# A nanobody interface on a DUF1844 domain-containing protein

An asparagine on one helix marked the site studied here, on a DUF1844 domain-containing protein from a Planctomycetota bacterium. All three CDR loops of the starting nanobody converged on it. No experiments were done, and all structures and binding outcomes were computed.

Target (possibly a single domain): MSDTVPPATFLNFLSGLASQALMQFGEIPSPITGERAVNPAYARYTVQLLEVLAQKTAGNRSPEEETYLMAMLTDLRSRLELLPPAERP

Starting nanobody: QVQLQESGGGLVQAGGSLRLSCAASGSDFIIFAMGWYRQAPGKQRELVAHSYIFGIKIYADSVKGRFTISRDNAKNTVYLQMNSLKPEDTAVYYCNARALTSDGEKYEYWGQGTQVTVSS

The predicted pose of the binder on its target:
């Protein structure tokens, strides 16, 4: 069928970032290569972006947005704890 | 590009059940949401249920407790179990998918629709 642009909503915006995070955690294959790869630095960065969005939108989220964001962060934070520690000099 | 194939519609008596299925195929995208909308004659298309990544499910108030959405991510397939059907559930049900493409853009795709008719 024809493709269209999805509604510009906070849920759809967050879902894009969540997909990037899962790809960076190796949970979803790259759509270009079809391969899974873990990219810890970018995974940490993407979760940090979600944390910033959570802070910047605090008190201004619908119940659905709140539920989704909290479920997303809960899952991704637990995945971060399983990654090796950040590389240090 | 995403292609959506629906199945499972039909005629059922009030109080009955139906299960809709929708399979997505194609390449070069990540599907982050799949679900169902419906449109009755003379009405606007309305959300029925959507399933997002991380297991979040959104239901219209009119179907909560009666309909259950589920996904099989390995098959890129979403299911809608419809129980306790009422005549007001009569509509064309459209599969919907929202995807992130390899170029970073977001697209929404629709199925052709499957008729659900609930008789009294």
């Amino acid at each position: 069928m024809s493709d269209t642009v999805p509604p510009a909503t906070f849920l759809n915006f967050l879902s894009g970032l969540a997909s990037q995070a899962l790809m960076q955690f190796g949970e979803i294959p790259s759509p270009i290569t079809g391969e899974r790869a873990v990219n810890p630095a970018y995974a940490r960065y993407t979760v940090q972006l979600l944390e910033v969005l959570a802070q910047k939108t605090a008190g201004n989220r619908s119940p659905e947005e709140e539920t989704y964001l909290m479920a997303m962060l809960t899952d991704l934070r637990s995945r971060l704890e399983l990654l090796p520690p950040a590389e240090r000099p | 590009q995403v292609q959506l194939q629906e199945s499972g519609g039909g005629l059922v008596q009030a109080g009955g059940s139906l299960r809709l299925s929708c399979a997505a195929s194609g390449s070069d995208f990540i599907i982050f949401a799949m679900g169902w909308y419906r449109q009755a004659p003379g009405k606007q298309r309305e959300l029925v249920a959507h399933s997002y990544i991380f297991g979040i499910k959104i239901y219209a108030d009119s179907v909560k407790g009666r309909f259950t959405i589920s996904r099989d991510n390995a098959k890129n397939t979403v299911y809608l179990q419809m129980n306790s059907l009422k005549p007001e559930d009569t509509a064309v049900y459209y599969c919907n998918a929202r995807a992130l493409t390899s170029d970073g853009e977001k697209y929404e795709y629709w199925g052709q629709g499957t008729q659900v008719t609930v008789s009294s």

Numbering ran sequentially along each chain, without an antibody scheme. The asparagine was the target's Asn12. To one side lay the target's N-terminal loop, with Pro6 and Pro7, and to the other a largely hydrophobic patch spanning two helices, including Leu22, Tyr68 and Met72. Each mutant was made from, and compared with, the template, meaning the best design up to that point.

## CDR3, CDR1 and the surface around the target's Asn12

Swapping binder Arg98 to Lys, in CDR3, decreased predicted affinity. The arginine had rested against the target's Pro6, Pro7 and Asn12 and hydrogen bonded to Asn12. The mutant could not be placed reliably on the target. Since lysine keeps the charge, the reach and flat shape of the guanidinium group may have mattered.

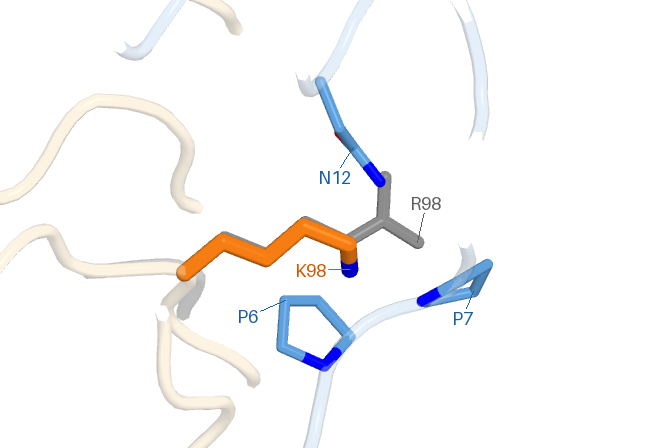
Binder Arg98 to Lys beside target Pro6, Pro7 and Asn12, with the old side chain in gray, the new in orange and target residues in blue. Throughout, dashed lines are the polar contacts of just the one model drawn; the discussion ignores those that don't recur across predictions.

With binder Ser102 to Asp and Tyr107 to Met, both in CDR3, predicted binding was greatly reduced. Ser102 had contacted the target's Pro31 and Ile32, while Tyr107 only grazed its Thr4 and Pro6. No dependable complex emerged. A carboxylate might sit poorly against those nonpolar neighbors of Ser102, but the two swaps could not be separated.

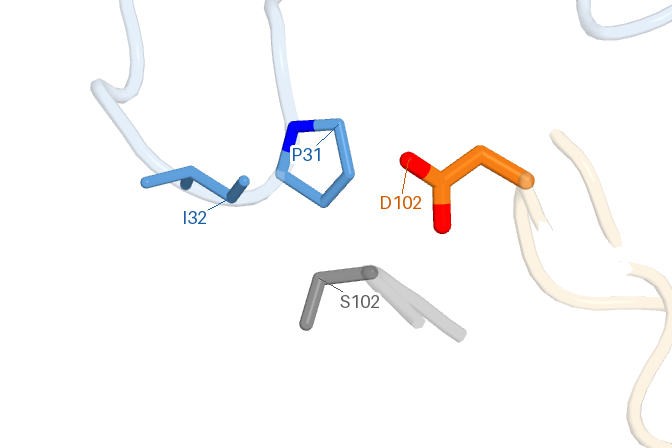
Binder Ser102 to Asp, laid onto the template's pose, near target Pro31 and Ile32.

The mutant with binder Phe32 to Tyr, in CDR1, underperformed in silico. The phenylalanine had lain against the target's Asn12 and Ser15. With the added hydroxyl the binding position became uncertain, leaving no contacts to explain the loss.

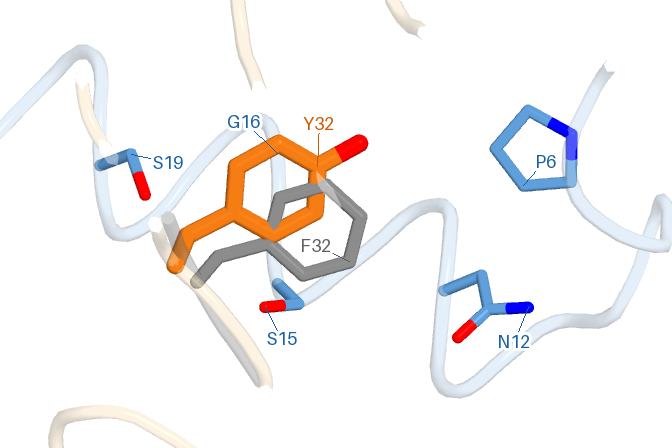
Binder Phe32 to Tyr with target Asn12, Ser15 and Ser19.

Changing binder Arg98 to His lowered predicted affinity, and the model found no convincing placement. Histidine is shorter than arginine and mostly neutral, so it probably could not span the target's two prolines and Asn12. The template kept Arg98.

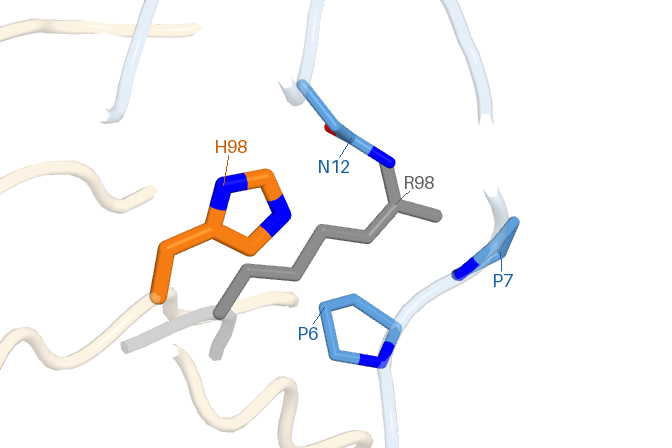
Binder Arg98 to His beside target Pro6, Pro7 and Asn12.

## CDR2 and the patch between the helices

Binder Phe54 to Glu in CDR2, combined with Glu108 to Leu in CDR3, sharply decreased predicted affinity. Phe54 had nestled among the target's Ala18, Leu22, Met72, Asp75 and Leu76. Glu108 had touched the target's Pro6 and formed a main-chain hydrogen bond with its Thr4. The mutant's pose was unresolved. Placing an acid in a greasy patch beside another acid was a plausible cause, although the leucine may have contributed.

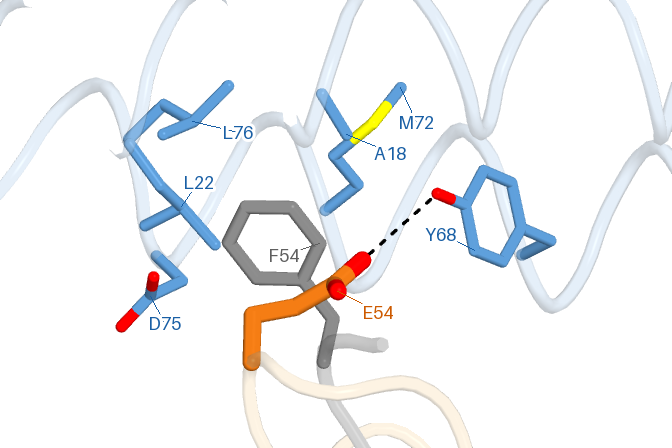
Binder Phe54 to Glu among target Ala18, Leu22, Met72, Asp75 and Leu76.

Swapping binder Tyr52 to Val and Ile53 to Val left predicted binding much reduced. Tyr52 had hydrogen bonded to the target's Asn12 and covered its Leu11, Ser15 and Tyr68, while Ile53 met its Ala18 and Ser19. No reliable pose was obtained. Both swaps removed bulk and the first also removed a hydroxyl, so the loop probably fitted the helices less closely.

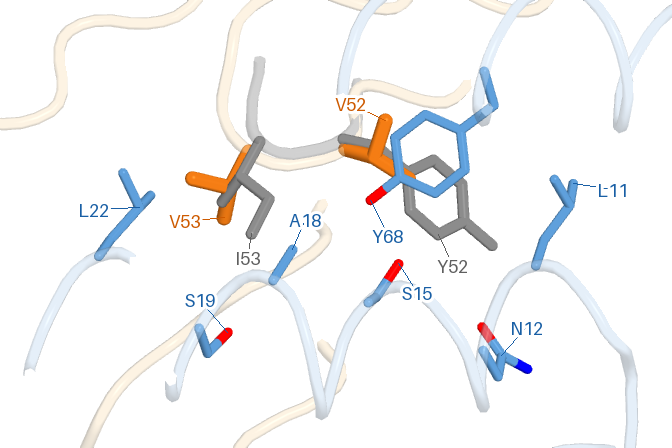
Binder Tyr52 to Val and Ile53 to Val, laid onto the template's pose, with target Leu11, Asn12, Ser15, Ala18, Ser19 and Tyr68.

A mutant carrying binder Phe54 to Asp and Ile56 to Leu underperformed by a wide margin in silico. Ile56 had rested on the target's Thr67, Tyr68 and Ala71, and the mutant could not be positioned with confidence. Leucine was a conservative change, whereas aspartate again replaced a ring with a negative charge, making it the likelier cause. The starting nanobody remained the template.

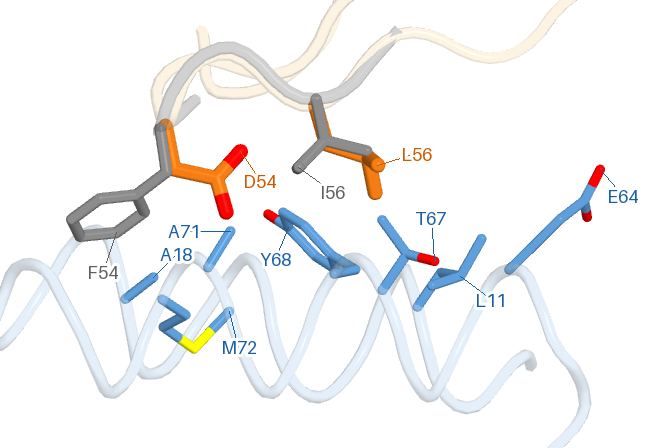
Binder Phe54 to Asp and Ile56 to Leu, laid onto the template's pose, with target Ala18, Thr67, Tyr68, Ala71 and Met72.

## Polar contacts along the helix bearing Asn12

Replacing binder Lys106 with Gln, in CDR3, increased predicted affinity. Lysine had only leaned on the target's Pro6. Glutamine kept that contact and added a hydrogen bond to the backbone of the target's Asn12, which suggested that a neutral amide suited this spot. Binder Tyr52 and Ile53 lost contact with the target's Ser15 and Ser19, respectively. This mutant became the template.

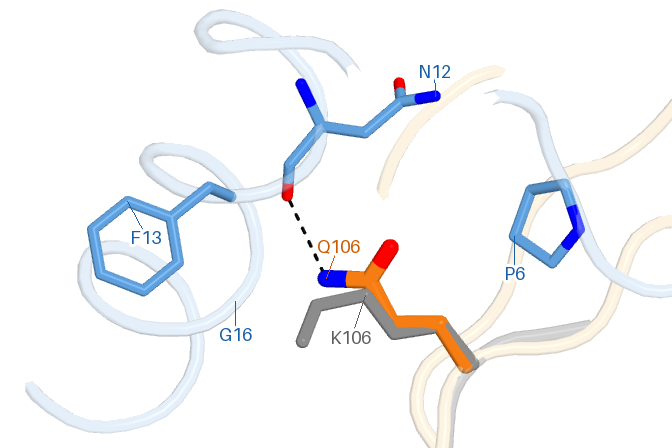
Binder Lys106 to Gln with target Pro6, Asn12, Phe13 and Gly16.

Binder Phe32 to Tyr was then made on this template, and predicted binding was improved. Like phenylalanine, the tyrosine lay against the target's Asn12 and Ser15, with no new hydrogen bond. Nearby, binder Tyr52 traded the target's Tyr68 for Ser15, and binder Ile58 took up Tyr68. These shifts did not clearly explain the gain. The same swap had underperformed in silico with binder Lys106 present, so its effect appeared to depend on context. Tyr32 was carried forward.

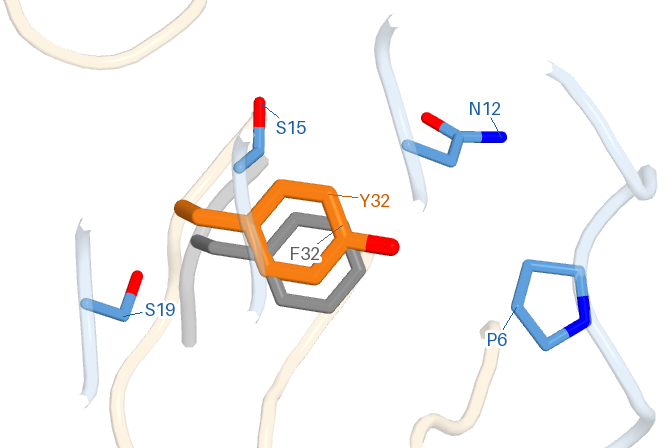
Binder Phe32 to Tyr with target Pro6, Asn12, Ser15 and Ser19.

## CDR1 and its neighbors across the helical face

When binder Ile30 was changed to Arg, in CDR1, predicted affinity decreased. In the template, the isoleucine touched the target's Ser19, Met23 and Ile28. Arginine retained only Ser19, and fresh CDR2 contacts with the target's Glu64 and Tyr68 evidently did not compensate. A long, charged side chain seemed a poor partner for the methionine and isoleucine.

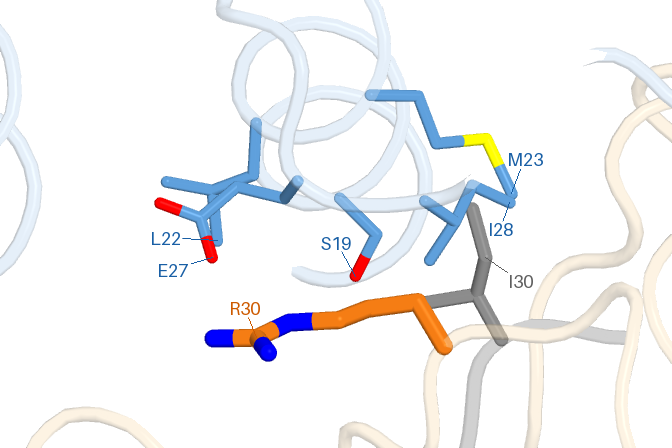
Binder Ile30 to Arg near target Ser19, Met23 and Ile28.

The pairing of binder Phe29 to Gly with Phe54 to Tyr outperformed the template in silico. Phe29 had made no lasting contact, and glycine merely brushed the target's Met23 and Ile28. Tyr54 gave up the target's Ala18, Leu22 and Leu76, kept Met72 and Asp75, gained Tyr68 and Ala71, and hydrogen bonded to Asp75. Binder Leu100 also settled onto the target's Gly16 and Ser19. A ring bearing a hydrogen-bond donor plausibly suited a hydrophobic patch with an acidic rim, though the glycine may have helped by reshaping CDR1. Both swaps entered the template.

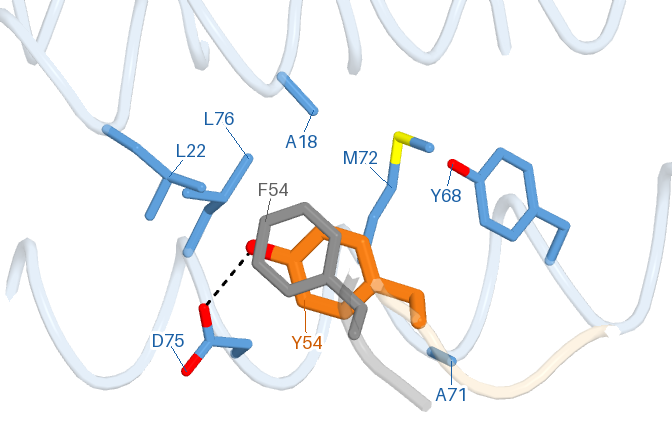
Binder Phe54 to Tyr with target Tyr68, Ala71, Met72 and Asp75.

Combining binder Tyr32 to His with Glu108 to Trp reduced predicted binding. Histidine left the target's Asn12, hydrogen bonded to its Ser15 and reached its Ser19. Tryptophan lay against the target's Pro6 and Asn12 but lacked the glutamate's main-chain hydrogen bonds to its Ser2 and Thr4. The nanobody shifted, and binder Arg98 came away from both prolines. The weakened hold on the N-terminal loop may have outweighed the new polar contacts, but neither swap was tested alone.

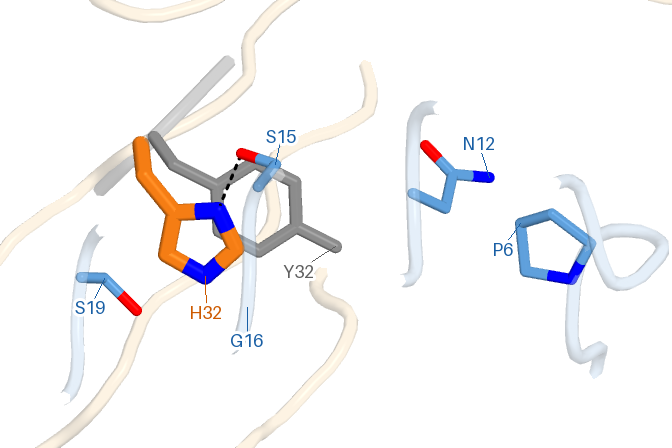
Binder Tyr32 to His with target Asn12, Ser15 and Ser19.

## The flanks and center of the interface

Swapping binder Ile56 to Leu and Tyr107 to Val raised predicted affinity. Isoleucine had contacted the target's Thr67 and Tyr68, whereas leucine reached its Leu11, Glu64 and Tyr68, bridging the two helices. Valine touched the target's Asp3, as tyrosine had, and binder Glu108 and Trp110 gained hydrogen bonds to the target's Thr4. Either flank could have supplied the gain. Leucine was evidently tolerated here, which cast further suspicion on Asp54 in the earlier pairing. Both swaps were retained.

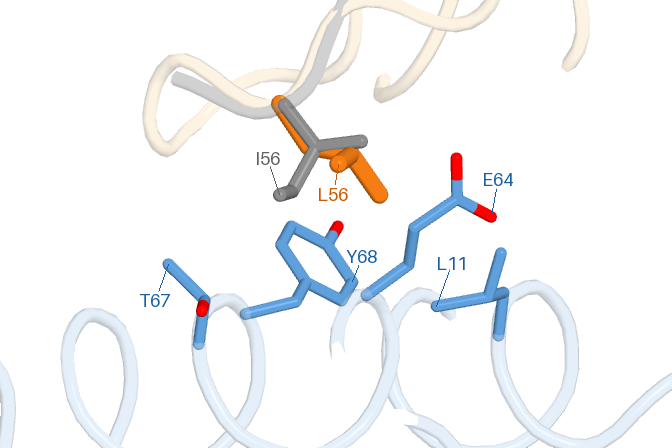
Binder Ile56 to Leu with target Leu11, Glu64, Thr67 and Tyr68.

After binder Thr101 to Asp, in CDR3, predicted binding was essentially unchanged. Both residues only skimmed the target's Met23, so the new charge probably stayed in solvent. The template kept threonine.

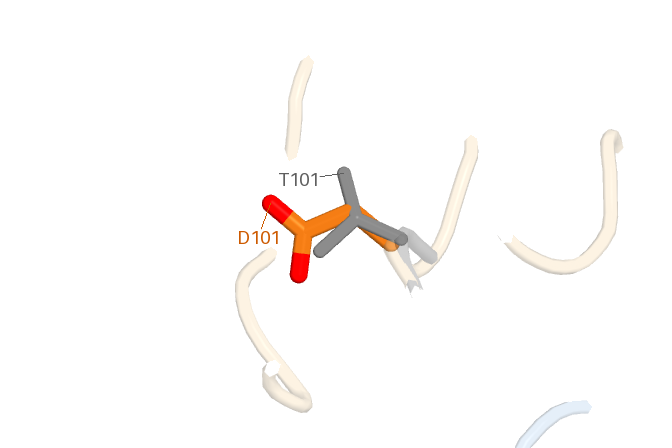
Binder Thr101 to Asp, with no target residue close enough to be drawn.

Binder Tyr32 to Ala, together with Tyr109 to Phe in CDR3, caused a large decrease in predicted affinity. Alanine lost the target's Asn12 and made only glancing contact with its Ser15, Ser19 and Tyr68, while Phe109 preserved the contact with its Asp3. Binder Tyr52 lost its hydrogen bond to Asn12, and binder Arg98 gained one but left the prolines. Removing the central ring probably unsettled its neighbors, though an effect of Phe109 could not be excluded.

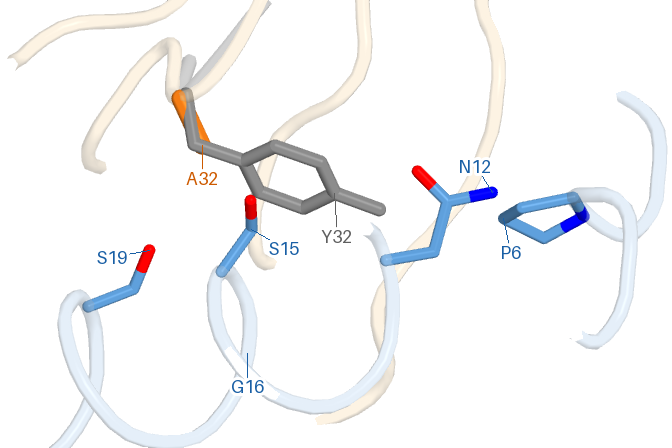
Binder Tyr32 to Ala with target Asn12, Ser15 and Ser19.

The mutant with binder Tyr32 to Met and Tyr109 to Phe fell far short of the template in silico. It had no trustworthy pose, so the fate of the contacts with the target's Asn12, Ser15 and Asp3 was unknown. Flexible methionine may have been a poor substitute for a flat ring, but Phe109 was again present and could have shared responsibility.

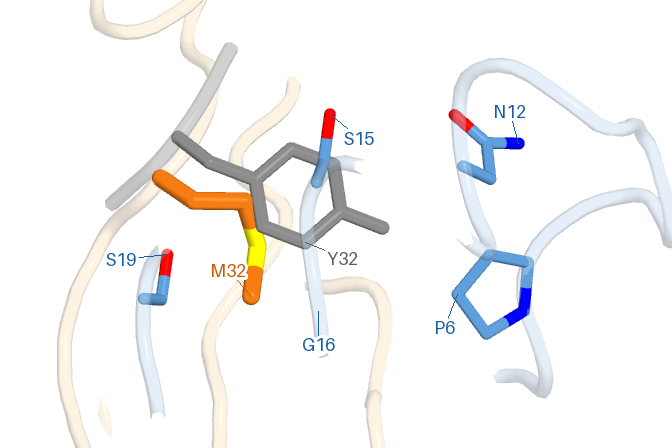
Binder Tyr32 to Met with target Asn12, Ser15 and Ser19.

## The assembled interface

The best design carried binder Phe29 to Gly, Phe32 to Tyr, Phe54 to Tyr, Ile56 to Leu, Lys106 to Gln and Tyr107 to Val. Its interface was modelled with confidence, and its predicted binding was greatly improved over the start.

Final nanobody: QVQLQESGGGLVQAGGSLRLSCAASGSDGIIYAMGWYRQAPGKQRELVAHSYIYGLKIYADSVKGRFTISRDNAKNTVYLQMNSLKPEDTAVYYCNARALTSDGEQVEYWGQGTQVTVSS

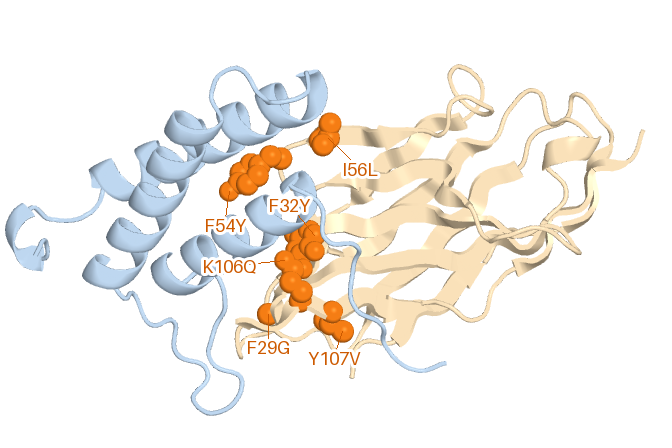
The final complex, with the target in pale blue, the binder in pale orange and side chains that differ from the start as orange spheres.

## What the target wants from a binder

Around the target's Asn12, the predictions favored rings and neutral hydrogen-bonding groups: binder Tyr52 bonded to the asparagine, Gln106 to its backbone, and Tyr32, in the presence of Gln106, lay against it. Along the target's N-terminal loop, they favored binder Arg98 over the prolines and a main-chain pairing of binder Glu108 with the target's Thr4.

On the helices, they favored an aromatic residue at binder position 54, with tyrosine able to bond to the target's Asp75. Aliphatic side chains completed the surface, with binder Leu56 between the target's Leu11 and Tyr68, and binder Ile30 and Leu100 against its Ser19 and Met23.

Single swaps argued against lysine or histidine at binder position 98 and arginine at position 30. Paired swaps argued, less directly, against acids at binder positions 54 and 102, smaller residues at 52 and 53, bulky nonpolar residues at 108, and histidine, alanine or methionine at 32. An acid was tolerated at binder position 101, where the target was almost out of reach.